# Designing a minibinder against replication initiator protein A

The target is replication initiator protein A from Gammaproteobacteria.

Target sequence: MAKKPGSDVINPSRQMQLFEILDSRDSEFSNTVELYDALPKYYWGEQRELDPASIRNPVITRHFKSRGAEYSVKISPAIIEREAKDGVLHSVLIYPGPREEIVEEVLRRYAVSGSGREINDEAGVVFTISQLRRELARQKHTFRYDEIKESLLVMQKAHLECRRLSGDTTESFSGTFLGRTYLTTRKDYLNSDENTKGFTTFHPLVTHSIRSLTFRLYSYQISMQIRSSLARYIYKRMSHYWTQASEHNPYEFKVVSYLEASPRGLSVRMKDNLRAIRNALDELKKRDVLQDYYLEPIKSKEDRRVTKDAEVRCYPHPTFIARMKRANHHQKQLRQQPDPAD

Starting binder: MREYLQYGEFLIALFEQHMRFPPDDPRENLRELRDFLEDNEEHVAVLKRKLAENGGEMSEEEREAFREMIRRLEEKIEEIKREIEKTKKEL

All structures and binding changes here are computer predictions, not laboratory measurements.

## Helix 1 and its neighbours

Could L14->W + E90->K give the starting binder a tighter hold on the target?

Prediction: Yes, a tighter hold, so this variant becomes the parent sequence for further substitutions. In helix 1, L14 packs against target V126, F127 and K197. As the pose shifts, W14 covers target V126, T184, K197 and G198 and hydrogen-bonds to the F127 and G198 backbones, which leucine's side chain cannot do. Position 90 makes no steady contact, so tryptophan is the likelier cause.

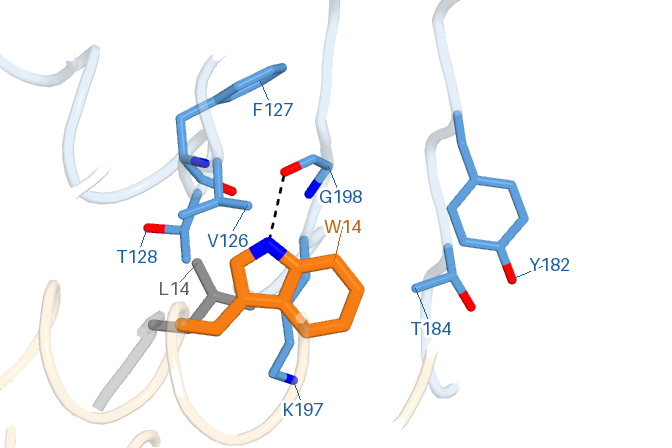
L14->W beside target V126, F127, K197 and G198, with the old side chain gray, the new one orange and target residues blue. Only one of the repeated predictions is pictured each time, with dashes for its possible hydrogen bonds; the discussion ignores those that don't recur across predictions.

Does Q6->W + H18->T + P23->E + E32->D favour or disfavour binding?

Prediction: It strongly disfavours binding. The shorter D32 loses helix 2's hydrogen bond to target S130 and salt bridge to R134. E23 takes over both partners and T18 bonds to target Q131, apparently without compensating. W6 finds no steady partner.

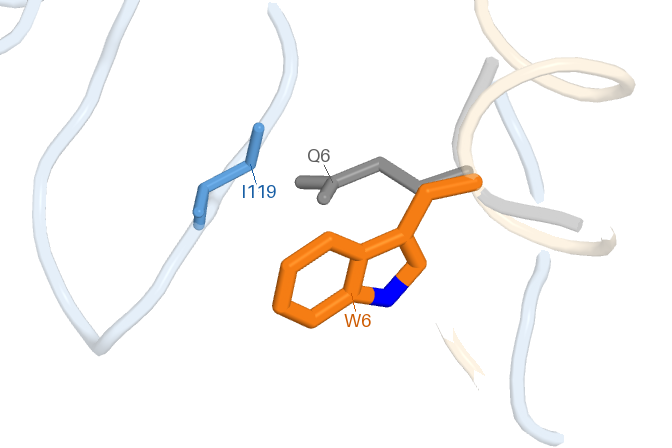
Q6->W near target I119.

Would F10->Y + R20->K + D35->G + F36->H bind better or worse than the parent sequence?

Prediction: Worse. R20 hydrogen-bonds to target S113, G114 and S115, whereas K20 only rests against S24. G35 gives up salt bridges to target R186 and K197. Y10 and H36 keep their predecessors' partners, so the lost polar contacts are the likelier explanation.

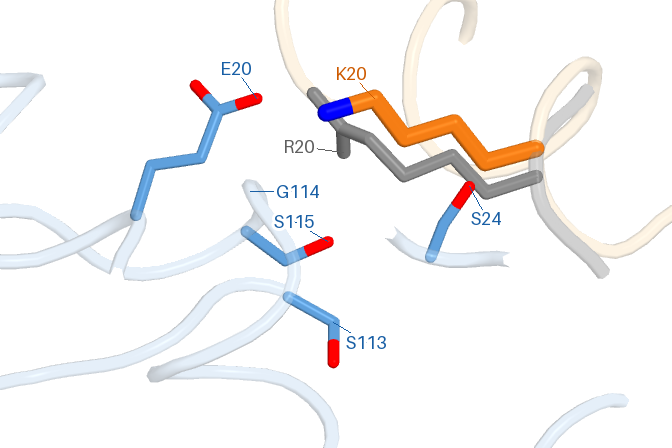
R20->K with target S24, S113, G114 and S115.

How would affinity compare with L11->Q + E38->A?

Prediction: Higher affinity, and both substitutions are carried forward. The contacts do not readily explain it: neither residue at position 11 holds the target steadily, and A38 drops a salt bridge to target R186. The binder's W14 does add packing against target Y182.

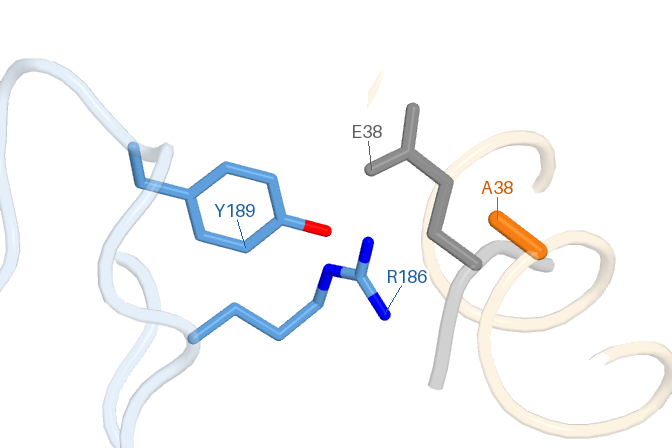
E38->A near target R186 and Y189.

Could Q6->M + E9->M + F10->M + R20->Y tighten the hold?

Prediction: No, a looser hold, and the parent sequence stays. M6 and M9 pack on target I119 and I10, while M10 trades target I10 for Y182. Y20 keeps the backbone bond to target S113 but loses those to G114 and S115, perhaps because one hydroxyl cannot replace arginine's several donors.

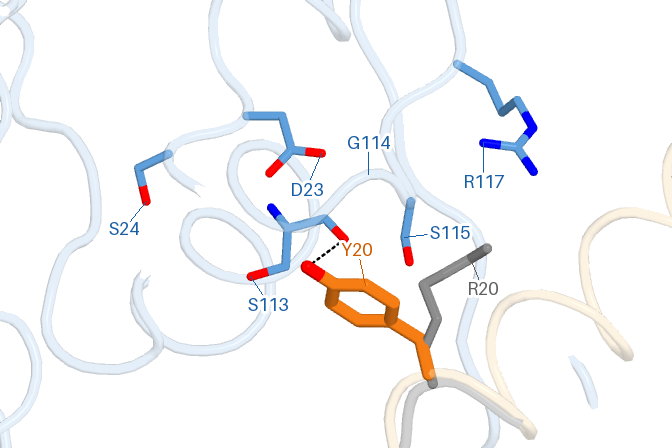
R20->Y with target S113, G114, S115 and R117.

## The end of helix 1 and the loop

Is Q17->W + F21->N favourable for binding?

Prediction: It is unfavourable. W17 packs broadly but loses glutamine's hydrogen bonds to target S115 and Q131. In the loop, N21 makes a backbone bond to target R134 but gives up the ring that lay against Y110 and S113. The pose shifts, and either substitution could be responsible.

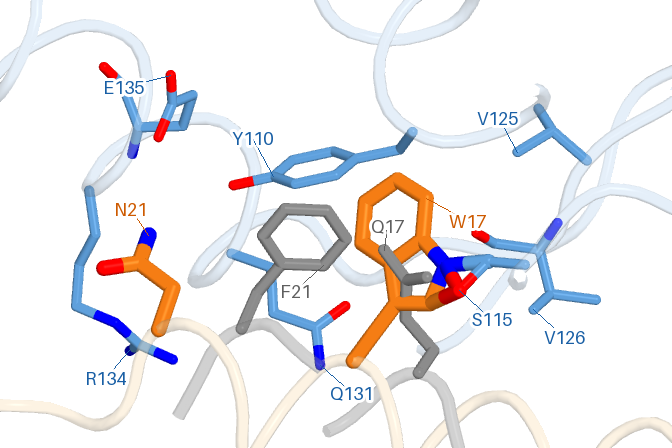
Q17->W + F21->N among target Y110, S115, Q131 and R134.

Does R2->I + W14->M + P23->E + D35->Q bind better or worse?

Prediction: Far worse, with no reliable placement on the target. The variant removes W14's broad packing and backbone bond, P23's contact with target R134, and D35's salt bridges. Without a dependable structure, these losses cannot be weighed.

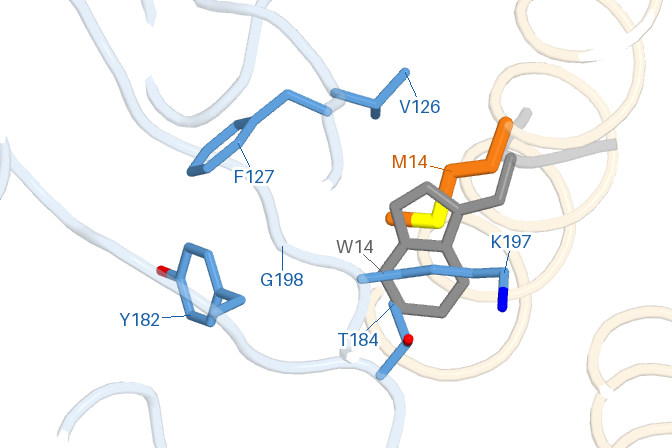
W14->M with target V126, Y182, T184, K197 and G198.

What would E9->R + F21->R do to affinity?

Prediction: Much lower affinity. R9 loses contact with target I10. R21 leaves target Y110 and S113 and sits near R138, where the two positive charges probably repel. The pose shifts, and W14 loses target Y182.

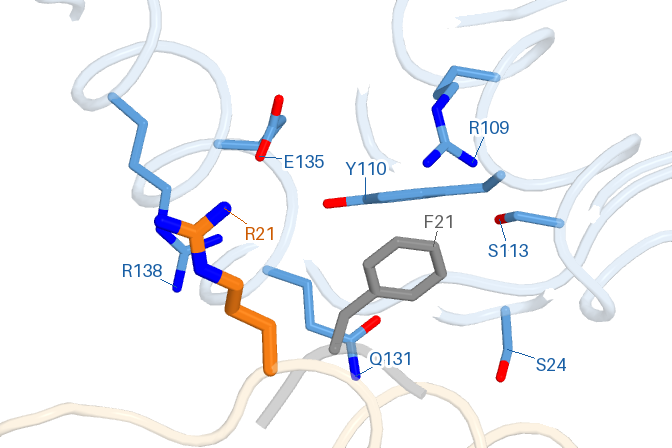
F21->R near target Y110, S113 and R138.

## The middle of helix 1

Could A13->F + W14->F strengthen the grip?

Prediction: No, a much looser grip. F13 reaches target P12 and R117 as well as V126. F14, however, loses target Y182 and T184 and has no ring NH to bond to the G198 backbone. Extra bulk at 13 does not appear to make up for that.

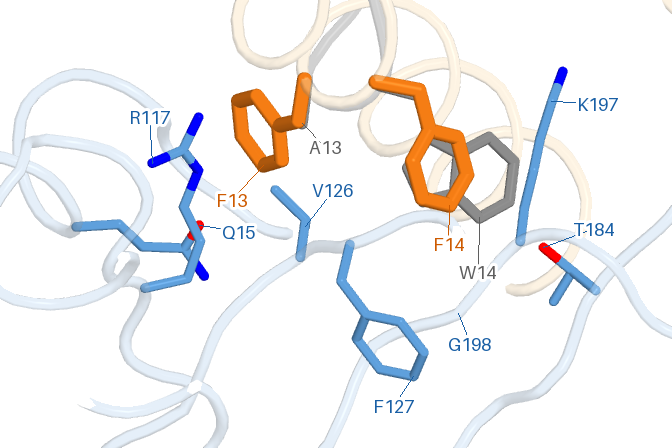
A13->F + W14->F with target R117, V126, K197 and G198.

Does W14->Y + E16->H + F21->W + A38->S help or hinder binding?

Prediction: It greatly hinders binding. Y14 keeps the bond to target G198 but misses Y182 and T184. H16 loses a salt bridge to target R117, and the binder's R20 loses its bonds to G114 and S115. W21 preserves the loop's packing, and S38 adds a bond to target R186. Several losses may contribute.

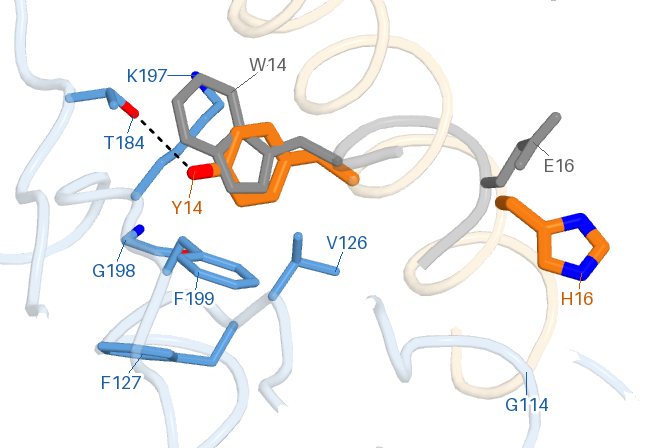
W14->Y + E16->H near target G114, V126, T184 and G198.

Is Q17->V + D39->E a better or worse binder than the parent sequence?

Prediction: Far worse. V17 retains only packing on target S115, and neighbouring R20 loses hydrogen bonds. E39 keeps its negative charge yet loses the salt bridges to target R186 and K197, suggesting that side-chain length matters here.

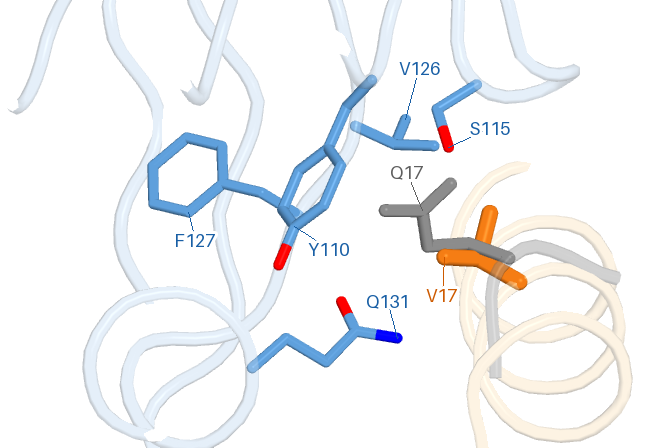
Q17->V with target Y110, S115 and Q131.

How would Q17->A + H18->F + D35->I + E42->Q compare in affinity?

Prediction: Higher affinity, making this the new parent sequence. I35 exchanges salt bridges for packing on target L190 and N195. Q42 replaces its salt bridge to target R186 with a hydrogen bond and touches M1. A17 keeps only a backbone bond to target Q131, which F18 merely grazes. The binder's Q6 and Y7 also engage the target's N-terminal stretch. No single substitution can be credited, but glutamine at 17 is evidently dispensable in this combination.

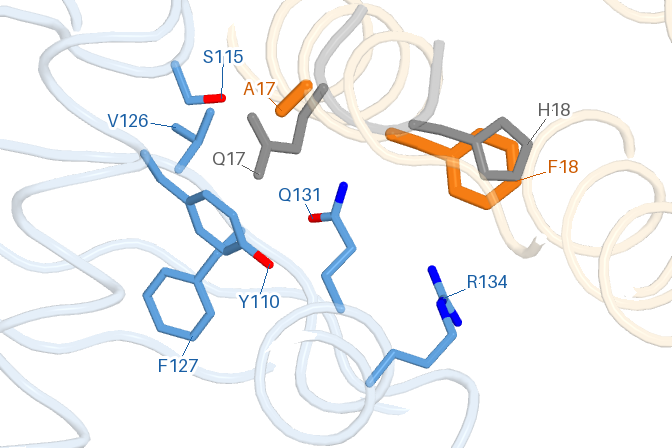
Q17->A + H18->F near target Y110, Q131 and R134.

## The target's N-terminal stretch and helix 2

Could Q6->V + P22->R + E28->W + Q42->Y give a firmer hold?

Prediction: No, a much looser one. V6 loses the hydrogen bond to the target I10 backbone, W28 replaces a salt bridge to target R134 with packing, and Y42 no longer bonds to target R186. R22 finds no steady partner. The pose shifts and Y7 releases target K4 and P5, so the added packing seems a poor exchange.

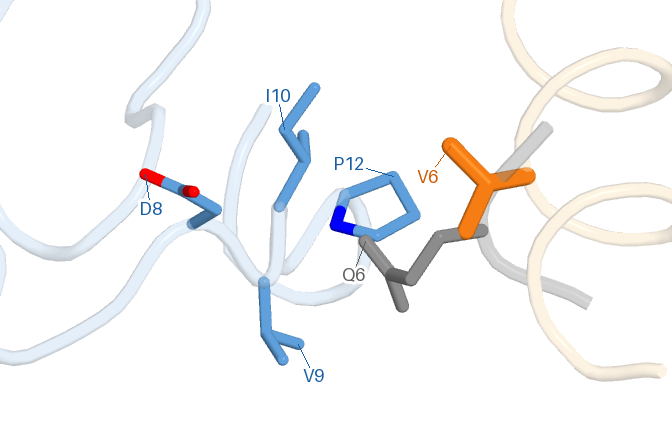
Q6->V beside target D8, V9, I10 and P12.

Does E3->S + P22->R favour binding?

Prediction: It disfavours binding. S3 loses contact with target G6, while R22, like proline, only brushes target R134. Q42 also loses target M1 and R186. Removing proline may loosen the loop, though the contacts do not establish that.

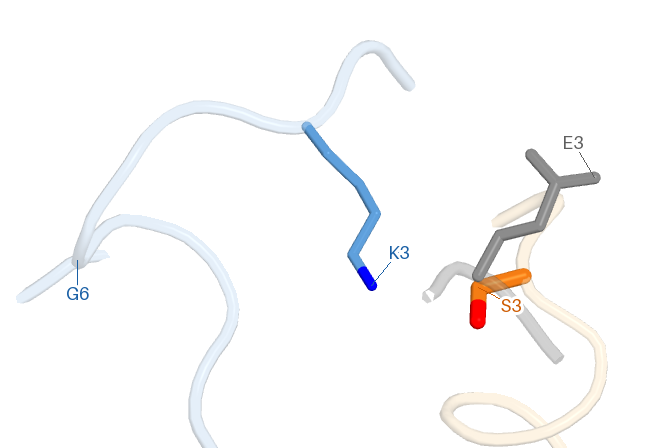
E3->S near target K3 and G6.

Would F10->L + R20->K + I35->P + D39->E bind better or worse?

Prediction: Far worse. F10 packs against target P5, D8, I10, I119 and F199, but L10 keeps only F199. K20 loses arginine's bonds to the target backbone, and E39 again forfeits its salt bridges. Proline at 35 may also distort helix 2.

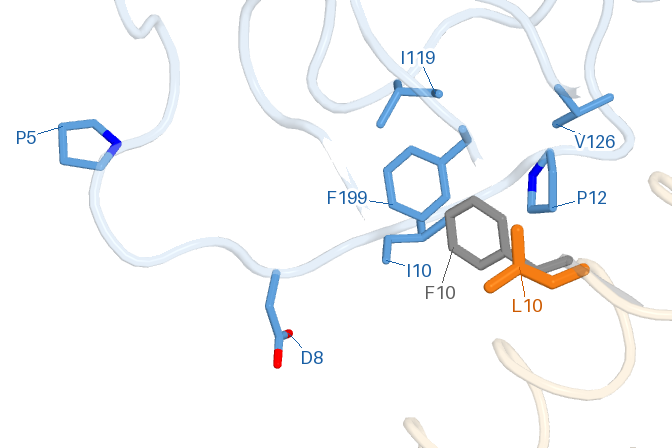
F10->L among target P5, D8, I10, I119 and F199.

How would affinity change with A13->H + E32->Q + F36->N + V46->A?

Prediction: Much lower affinity, and no trustworthy bound structure emerges. Q32 lacks the charge that paired with target R134, N36 lacks the ring that packed on K197, and H13 adds bulk where alanine met V126. These are plausible causes, but none is isolated.

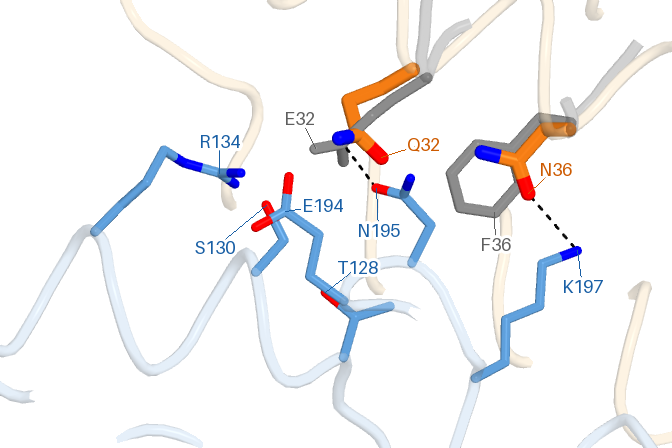
E32->Q + F36->N near target S130, R134 and K197.

Could Q6->M + Q11->L tighten the hold?

Prediction: No, a much looser hold. In the parent sequence, Q6 hydrogen-bonds to the target I10 backbone and Q11 to target K197. Neither nonpolar replacement makes steady contact, and Y7 loses target K4 and P5. The glutamines may help position helix 1.

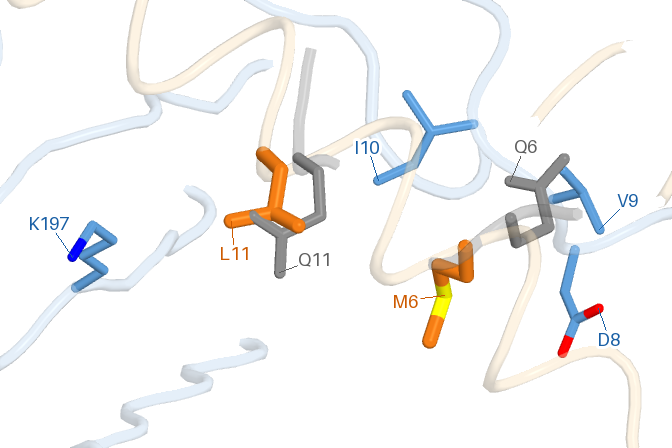
Q6->M + Q11->L with target V9, I10 and K197.

## What the target wants from a binder

The best design carries L11->Q + L14->W + Q17->A + H18->F + D35->I + E38->A + E42->Q + E90->K. It is predicted to bind far better than the starting binder, with a confidently modelled interface.

Final binder: MREYLQYGEFQIAWFEAFMRFPPDDPRENLRELRIFLADNEQHVAVLKRKLAENGGEMSEEEREAFREMIRRLEEKIEEIKREIEKTKKKL

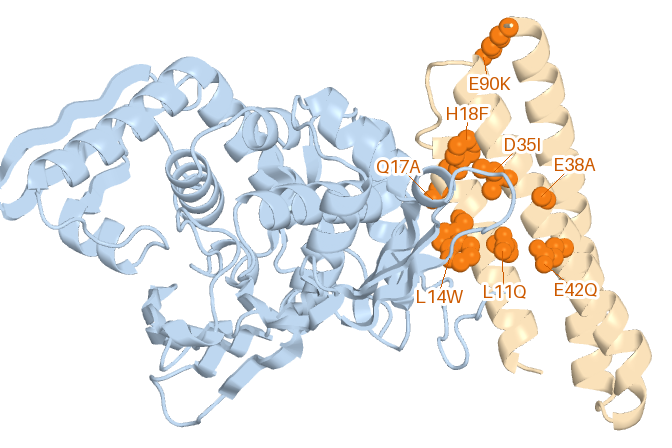
The final complex, with the target pale blue, the binder pale orange and side chains that differ from the start as orange spheres.

Because substitutions come in groups, preferences at single positions are inferences. The predictions favour an aromatic centre on helix 1: W14 spans target V126, Y182, T184 and K197 while bonding to G198, and F10 joins the target's N-terminal stretch to I119 and F199. In the loop, F21 covers target Y110 and S113.

Around these, they favour glutamines at 6 and 11 for hydrogen bonds, small residues at 13 and 17, and R20 against the target S113 and G114 backbone. Acidic side chains meet the target's positive charges: E16 with R117, E28 and E32 with R134, and D39 with R186 and K197. Helix 2 also offers hydrophobic I35 to target L190 and F36 to K197.

The predictions argue against shrinking W14, replacing R20, putting positive charge at 21 or 22, or changing the length of the acids at 32 and 39.